Our target is a hydroxymethylpyrimidine kinase from Planctomycetota, and these are the two chains we start with.

Target sequence: MTPRVLVVAGVDPLAYSGLGADLRHLDALRCRSAGVATAWTTQTVDRLLEVRPVSAASVRDGIAAALVDGPVDAVKVGMLHRSEVVDAVAEALHGVDLPIVVDPVLDAGGGGALLDEAGRDALRERLLPMATLVAPNLPELRALGPSPQDLLAFGVGAVLVTGGHAESDDLVDVLVTADGERSILGRRVHGVDPRGTGCALTTAIAASLARGTDLVSSVEGAISAVRDAVVGCAARGTRLLVLD

Starting binder sequence: MSPERRAEMKAKLEKNLAEFDAIPADDFKKNEEKIREIGDFLSPGFIDQFIDEAKESPEFKEYMRQMLATEIEANS

Predicted complex (target, then binder):
Amino acid sequence: MTPRVLVVAGVDPLAYSGLGADLRHLDALRCRSAGVATAWTTQTVDRLLEVRPVSAASVRDGIAAALVDGPVDAVKVGMLHRSEVVDAVAEALHGVDLPIVVDPVLDAGGGGALLDEAGRDALRERLLPMATLVAPNLPELRALGPSPQDLLAFGVGAVLVTGGHAESDDLVDVLVTADGERSILGRRVHGVDPRGTGCALTTAIAASLARGTDLVSSVEGAISAVRDAVVGCAARGTRLLVLD
Amino acid sequence: MSPERRAEMKAKLEKNLAEFDAIPADDFKKNEEKIREIGDFLSPGFIDQFIDEAKESPEFKEYMRQMLATEIEANS
Repeated sequence: MTPRVLVVAGVDPLAYSGLGADLRHLDALRCRSAGVATAWTTQTVDRLLEVRPVSAASVRDGIAAALVDGPVDAVKVGMLHRSEVVDAVAEALHGVDLPIVVDPVLDAGGGGALLDEAGRDALRERLLPMATLVAPNLPELRALGPSPQDLLAFGVGAVLVTGGHAESDDLVDVLVTADGERSILGRRVHGVDPRGTGCALTTAIAASLARGTDLVSSVEGAISAVRDAVVGCAARGTRLLVLD
Repeated sequence: MSPERRAEMKAKLEKNLAEFDAIPADDFKKNEEKIREIGDFLSPGFIDQFIDEAKESPEFKEYMRQMLATEIEANS
């Protein structure tokens, strides 16, 4: 049976990242999907980003409807924007026995905070206790933790710290659990700056968990898949990630 | 994803984009119908959260067009 992943995330109109990209990645990974938007961005002529939140009630109802509509095998949570939306997601997912992968999006790529301090508190206190994995990059870890152990203390099953050692040709991601740390080494691809690598990574992990693959294998496989996609971006001369 | 599946997906997306571009921006009923079709194609139920705003917003039509164009690029 084809696994189904529920994605709860914000919408980027360009769809290099965000909900639209997540749905595309799931299709490429041969997963079925359901999407619940948490916010839309809007742009003015001058590059200014505006974030239009989806109501907390609409987010809660959308998740509830997706869970009733058919079996869901994993959940990927991306950009949430507001604390009341974080609360609604946590409430709607309460008691589900599913892998939940959190991409802890704090800032827009063009600048500006996407999750305020109340939202960060809610993420740590209400969402992480039910999450299988949270996958911060270094700036996000510094803001939320600052250590992986600080995040584990909130009850998340694992922390994947992405993008370490930016000064070397080696790219180090570190998976941290209560049992220890596991470094996953990769090679940095120079001359390309693809968008949405965090979204692709967490979505690929959720897809792998939805198939019943263990967490370590899921993380390693997803890192490999994203690395291949980044190589593909370099070959095609594009910033658009395509998973295969 | 096989080259055959990718080509099939690209053709469906290109058809959707061409049909979407053919609808006048002020034809809100036709734009709403097409937005629902595109949204359900991407993921069932996806557009329901935004349809009231979408049917009255030229900016939202442009966002959907950009999403289709990105999906076409992804399958090219």

Nothing here comes from the bench: the structures, and every change in binding, are computed by a structure prediction model.

The first design makes one replacement in the binder's helix 4, Thr70Ser. The predicted effect is negative, and the starting design remains the current lead. Thr70 hydrogen-bonds through its side chain to the backbone of the target's Leu14 and packs against the target's Ala15 and Leu240. Serine keeps the hydroxyl but lacks the methyl group, and the model no longer places this side chain reliably. Losing that small greasy contact may be part of the cost.

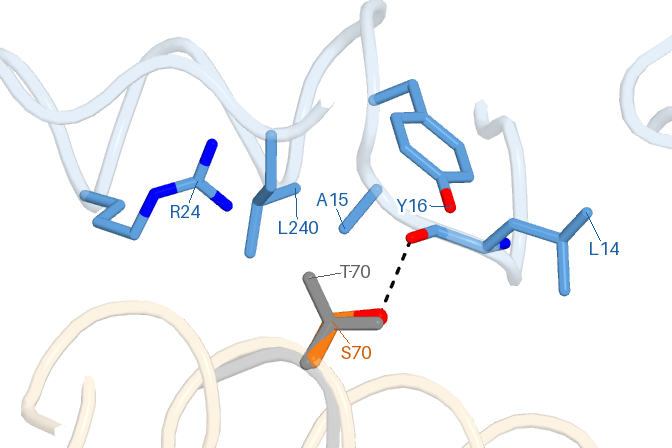
Close-up of Thr70Ser, with the old side chain in gray, the new one in orange and the target's Leu14, Ala15, Tyr16, Arg24 and Leu240 in blue. Throughout, dashed lines are the polar contacts of just the one model drawn; the description keeps to bonds found in a majority of the models.

Next comes Phe50Arg, in helix 3 of the binder. Computed binding stays about level, so the replacement isn't carried forward. Phe50 packs against the target's Ala37, Trp40 and Val54. Arginine keeps only Trp40, and its positive charge lies close to the target's Arg52, while the binder's Glu53 loses its salt bridge to that same Arg52. On the other side of the ledger, Tyr63 and Met67 of the binder gain contacts with the target's Val11. Perhaps these gains and losses roughly cancel.

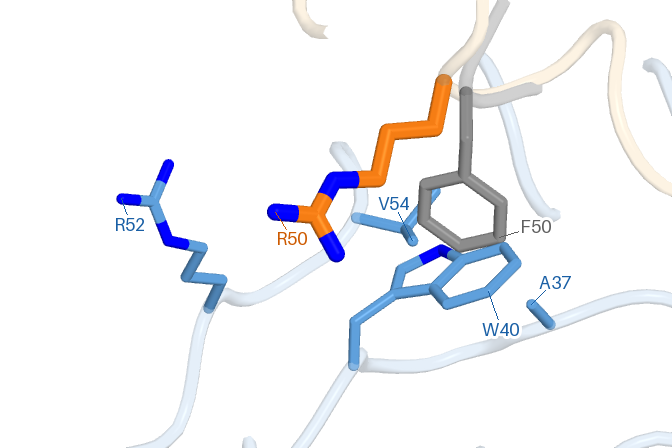
Close-up of Phe50Arg beside the target's Ala37, Trp40, Arg52 and Val54.

The same position takes another positive charge in the third design, Phe50Lys. This time predicted affinity falls, and the current lead stands. The aromatic ring had Ala37, Trp40 and Val54 of the target to rest on; the lysine side chain has no dependable position at all. A plausible reading is that a flexible, charged chain is a poor substitute for a ring on this largely nonpolar patch, although arginine, which still reaches Trp40, did no harm.

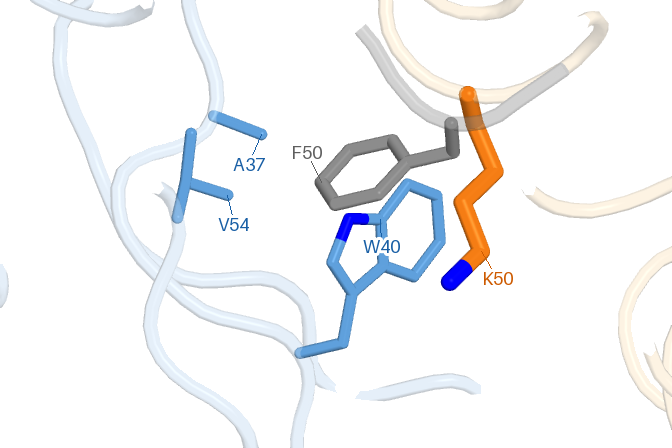
Close-up of Phe50Lys beside the target's Ala37, Trp40 and Val54.

We move to helix 1 of the binder for Arg5Gly. There is essentially no change in predicted affinity, and the current lead is kept. Arg5 forms a salt bridge with the target's Asp27, and glycine, having no side chain, makes no lasting contact. The likely inference is that this salt bridge contributes little to the computed binding.

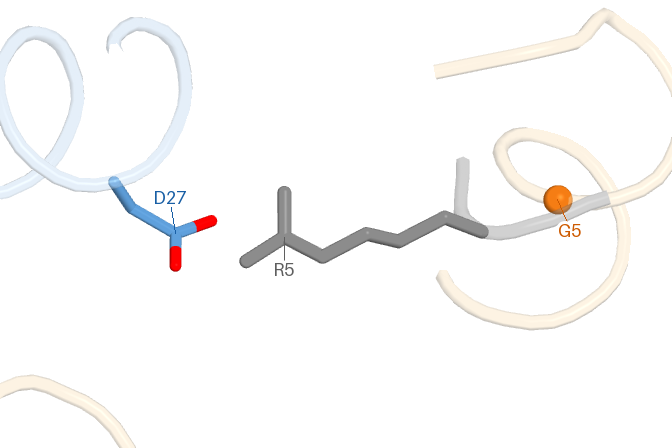
Close-up of Arg5Gly beside the target's Asp27.

One residue along the same helix, the fifth design carries Arg6Asn. Again the predicted effect is close to neutral, and the replacement is left behind. Arg6 pairs with the target's Asp244 in a salt bridge. Asparagine is shorter and uncharged, and it settles on no target residue. As with its neighbor, the charge pair seems to be worth little in the prediction.

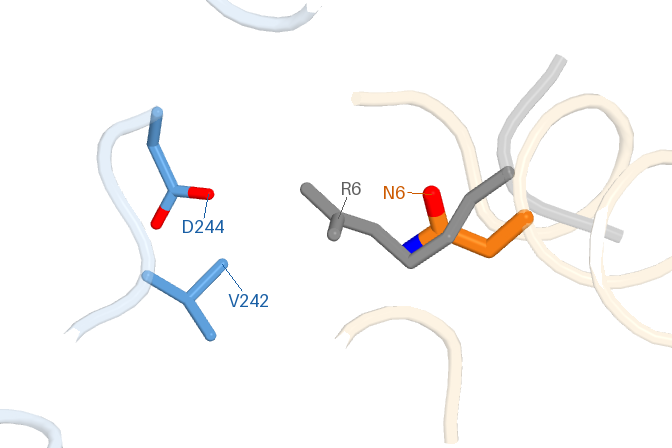
Close-up of Arg6Asn beside the target's Val242 and Asp244.

Back in helix 3, the sixth design has Ala54Asn. Computed binding goes up by a large margin, and this design becomes the current lead. Ala54 makes no steady contact with the target; asparagine hydrogen-bonds to the target's Arg52. Around it, the binder's Leu42 now packs on Leu23, Ser43 on Ala34 and Phe46 on Gly35, all target residues. The design pays for this with the Arg5 salt bridge to Asp27 and with Phe50's contacts to Ala37 and Val54. A polar side chain facing an arginine is sensible chemistry, and the new hydrogen bond probably helps, but the contacts alone can't say how much of the gain belongs to it.

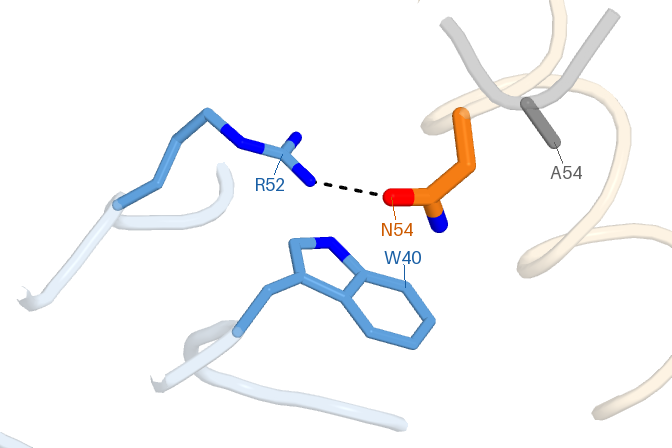
Close-up of Ala54Asn beside the target's Trp40 and Arg52.

On that background, Tyr63Ile changes a helix 4 residue of the binder. Predicted affinity falls, so Tyr63 stays. In the current lead, this tyrosine hydrogen-bonds to the backbone of the target's Val11 and Thr41 and packs on Val11, Pro13 and Trp40. Isoleucine keeps only the Pro13 contact. Arg5 recovers its salt bridge with Asp27, yet that doesn't rescue the design. Isoleucine has neither a hydroxyl nor a ring, which probably explains the loss.

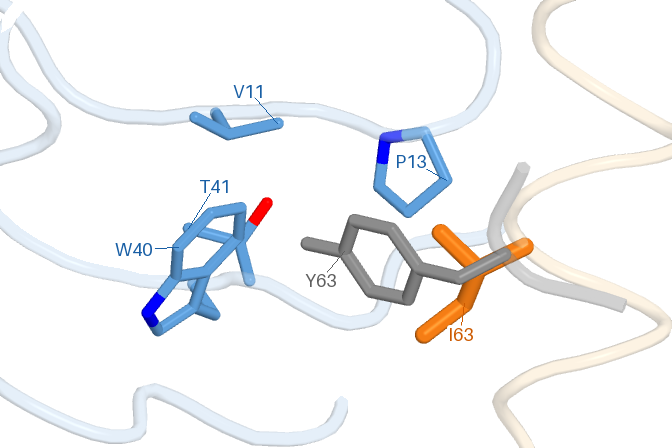
Close-up of Tyr63Ile beside the target's Val11, Pro13, Trp40 and Thr41.

The eighth design returns to position 50 with Phe50Gln. Computed binding goes down sharply, and the current lead is unchanged. By now Phe50 has just one partner, the target's Trp40. Glutamine is polar and not aromatic, and the model can't settle on a placement for it. The inference is that Trp40 wants a side chain that will stay against it, and glutamine doesn't.

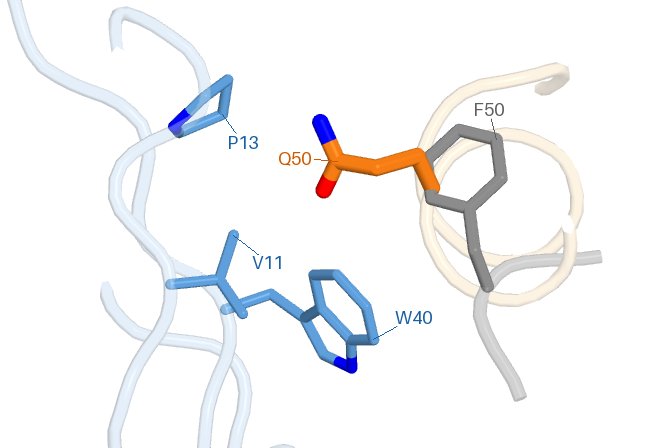
Close-up of Phe50Gln beside the target's Val11, Pro13 and Trp40.

Two replacements arrive together in the ninth design: Ser43Gln, in the loop before helix 3, and Gln66Val, in helix 4. The predicted effect is strongly negative, and neither is kept. Ser43 packs on the target's Ala34 and hydrogen-bonds to the backbone of Gly35; the longer glutamine touches Ser33 and Ala34 but loses that hydrogen bond. Valine at 66 keeps Pro13 and adds Leu14. Elsewhere, Leu42 lets go of the target's Leu23, and Thr70 lets go of Tyr16. The lost hydrogen bond is a reasonable suspect, but with both changes made at once, the blame can't be divided.

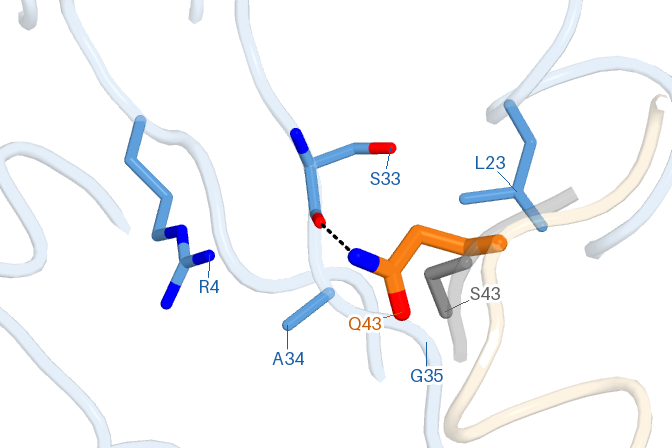
Close-up of the Ser43Gln replacement beside the target's Arg4, Leu23, Ser33, Ala34 and Gly35.

Glu71Ala, in helix 4, is the tenth design. Predicted affinity drops a long way, and Glu71 remains. The glutamate packs along the target's Arg24, and alanine is too short to do more than graze it. The binder's loop suffers too: Leu42 loses Leu23, and Ser43 loses both Ala34 and its hydrogen bond to Gly35. Removing a negative charge next to an arginine probably hurts, though the loop changes may account for much of the drop.

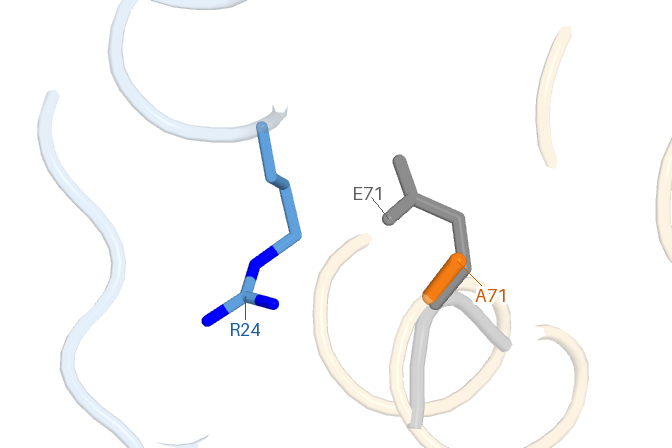
Close-up of Glu71Ala beside the target's Arg24.

The eleventh design pairs Phe50Tyr in helix 3 with Glu73Gln in helix 4. The predicted effect is negative, and the current lead holds. Tyrosine still packs on the target's Trp40, just as phenylalanine does. Glu73 hydrogen-bonds to the target's Tyr16 and Thr238 and packs on Leu240; glutamine keeps the last two but not Tyr16. Thr70 also loses its contact with Tyr16. Weaker engagement of Tyr16 may matter, but the pair was never separated.

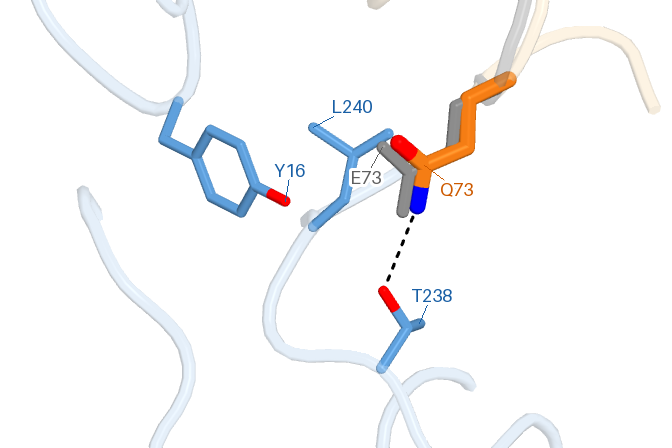
Close-up of the Glu73Gln replacement beside the target's Tyr16, Thr238 and Leu240.

In helix 3, the twelfth design combines Gly45Thr with Phe50Met. Computed binding goes up, and both replacements enter the current lead. Gly45 hardly meets the target, whereas threonine's side chain hydrogen-bonds to the backbone of Gly35. Methionine packs on Trp40, as phenylalanine did. Next door, the binder's Phe46 gains a backbone-to-backbone hydrogen bond with Gly35 and a contact with Leu23, while Glu53 gives up a hydrogen bond from its backbone to Arg52. The added bonding at Gly35 is a likely contributor, but the two replacements share the credit.

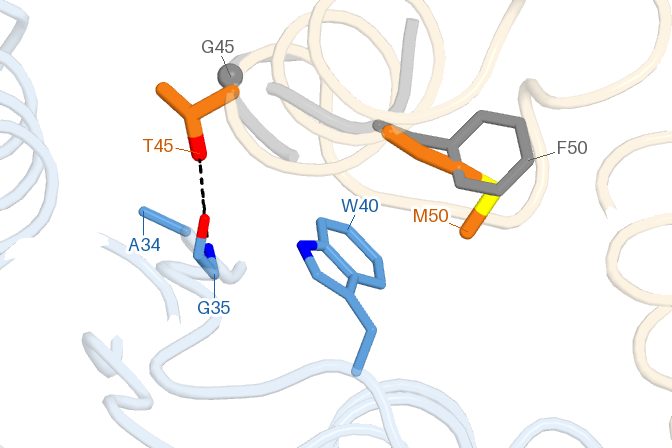
Close-up of Gly45Thr and Phe50Met beside the target's Ala34, Gly35 and Trp40.

Helix 4 is changed twice in the next design, with Thr70Ile and Glu73Phe. Predicted affinity falls, and both are dropped. Isoleucine still packs on Ala15, Tyr16 and Leu240 of the target but can't make threonine's hydrogen bond to the backbone of Leu14. Phenylalanine packs on Thr238 and Leu240 and loses the glutamate's hydrogen bonds to Tyr16 and Thr238. Both changes trade polar bonding for greasy surface, which seems a poor bargain here, though their separate costs are unknown.

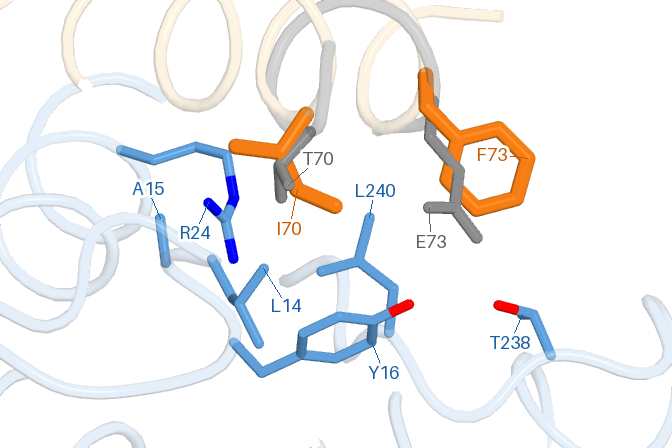
Close-up of Thr70Ile and Glu73Phe beside the target's Leu14, Ala15, Tyr16, Arg24, Thr238 and Leu240.

Met50Val follows, on the methionine now in the lead. The predicted effect is negative, so methionine stays. Valine also packs on Trp40, and Glu53 even gains a hydrogen bond to the target's Ser58, but Tyr63 loses its hydrogen bond to the backbone of Val11. Valine is shorter than methionine and may cover Trp40 less well; the contacts don't settle it.

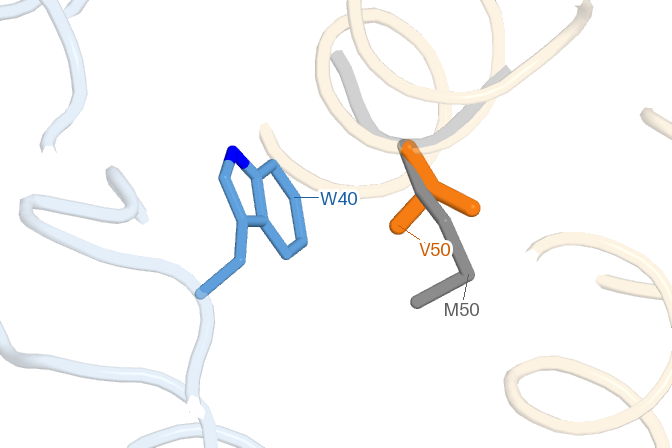
Close-up of Met50Val beside the target's Trp40.

The fifteenth design has Ser43Thr, in the binder's loop. Predicted affinity neither rises nor falls appreciably, and serine is retained. Threonine keeps the contact with Ala34 and the hydrogen bond to the backbone of Gly35, and its extra methyl group reaches Leu23. Meanwhile Leu42 loses that same Leu23. One contact may simply stand in for the other.

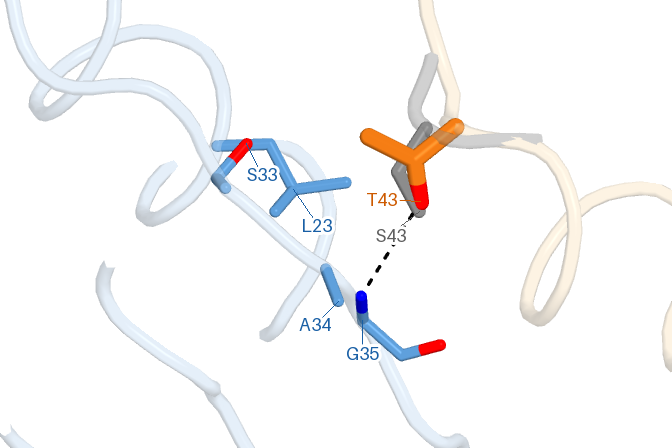
Close-up of Ser43Thr beside the target's Leu23, Ser33, Ala34 and Gly35.

The sixteenth design joins Leu42Val in the loop to Glu73Tyr in helix 4. Computed binding goes down steeply, and neither replacement is adopted. Valine, though smaller, still packs on the target's Leu23. Tyrosine keeps a hydrogen bond to Thr238 and packs on Thr238 and Leu240, but the glutamate's bond to Tyr16 is gone, and Thr70 leaves Tyr16 as well. That loss may contribute, yet it looks modest beside so large a fall, and the two changes can't be told apart.

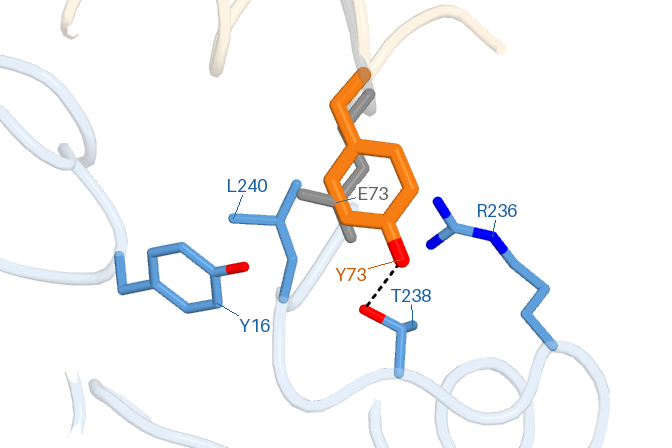
Close-up of the Glu73Tyr replacement beside the target's Tyr16, Arg236, Thr238 and Leu240.

That was the last design, so the overall best is the lead from the twelfth, carrying Ala54Asn, Gly45Thr and Phe50Met, with predicted affinity far above the start.

Final binder sequence: MSPERRAEMKAKLEKNLAEFDAIPADDFKKNEEKIREIGDFLSPTFIDQMIDENKESPEFKEYMRQMLATEIEANS

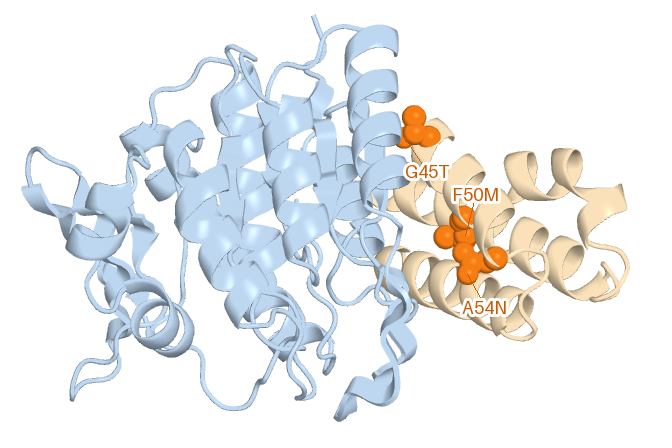
The whole final complex, with the target in pale blue, the binder in pale orange and the side chains that differ from the start as orange spheres.

So what does this target want from a binder? The predictions favor a helix 3 that lies against Trp40 and bonds to its surroundings. Position 50 should hold a side chain that rests steadily on Trp40: methionine serves in the best design, valine does worse, and lysine and glutamine are best avoided. Position 54 favors asparagine, near Arg52. Threonine at 45 looks useful for its bond to Gly35, with the caution that it was only tried alongside methionine. In the loop, a small hydroxyl side chain suits position 43, where serine and threonine perform alike.

On helix 4, the predictions favor keeping Tyr63, which combines a ring with hydrogen bonding, and Thr70, since even serine costs something there. Glu71 belongs beside Arg24. Glu73 is worth keeping too: glutamine, phenylalanine and tyrosine all lose its bond to Tyr16, though each came with a second change. The salt bridges from Arg5 and Arg6 appear dispensable, at least in the starting design. Above all, a replacement that still touches the target isn't necessarily an equal one; what matters is which contacts it gives up.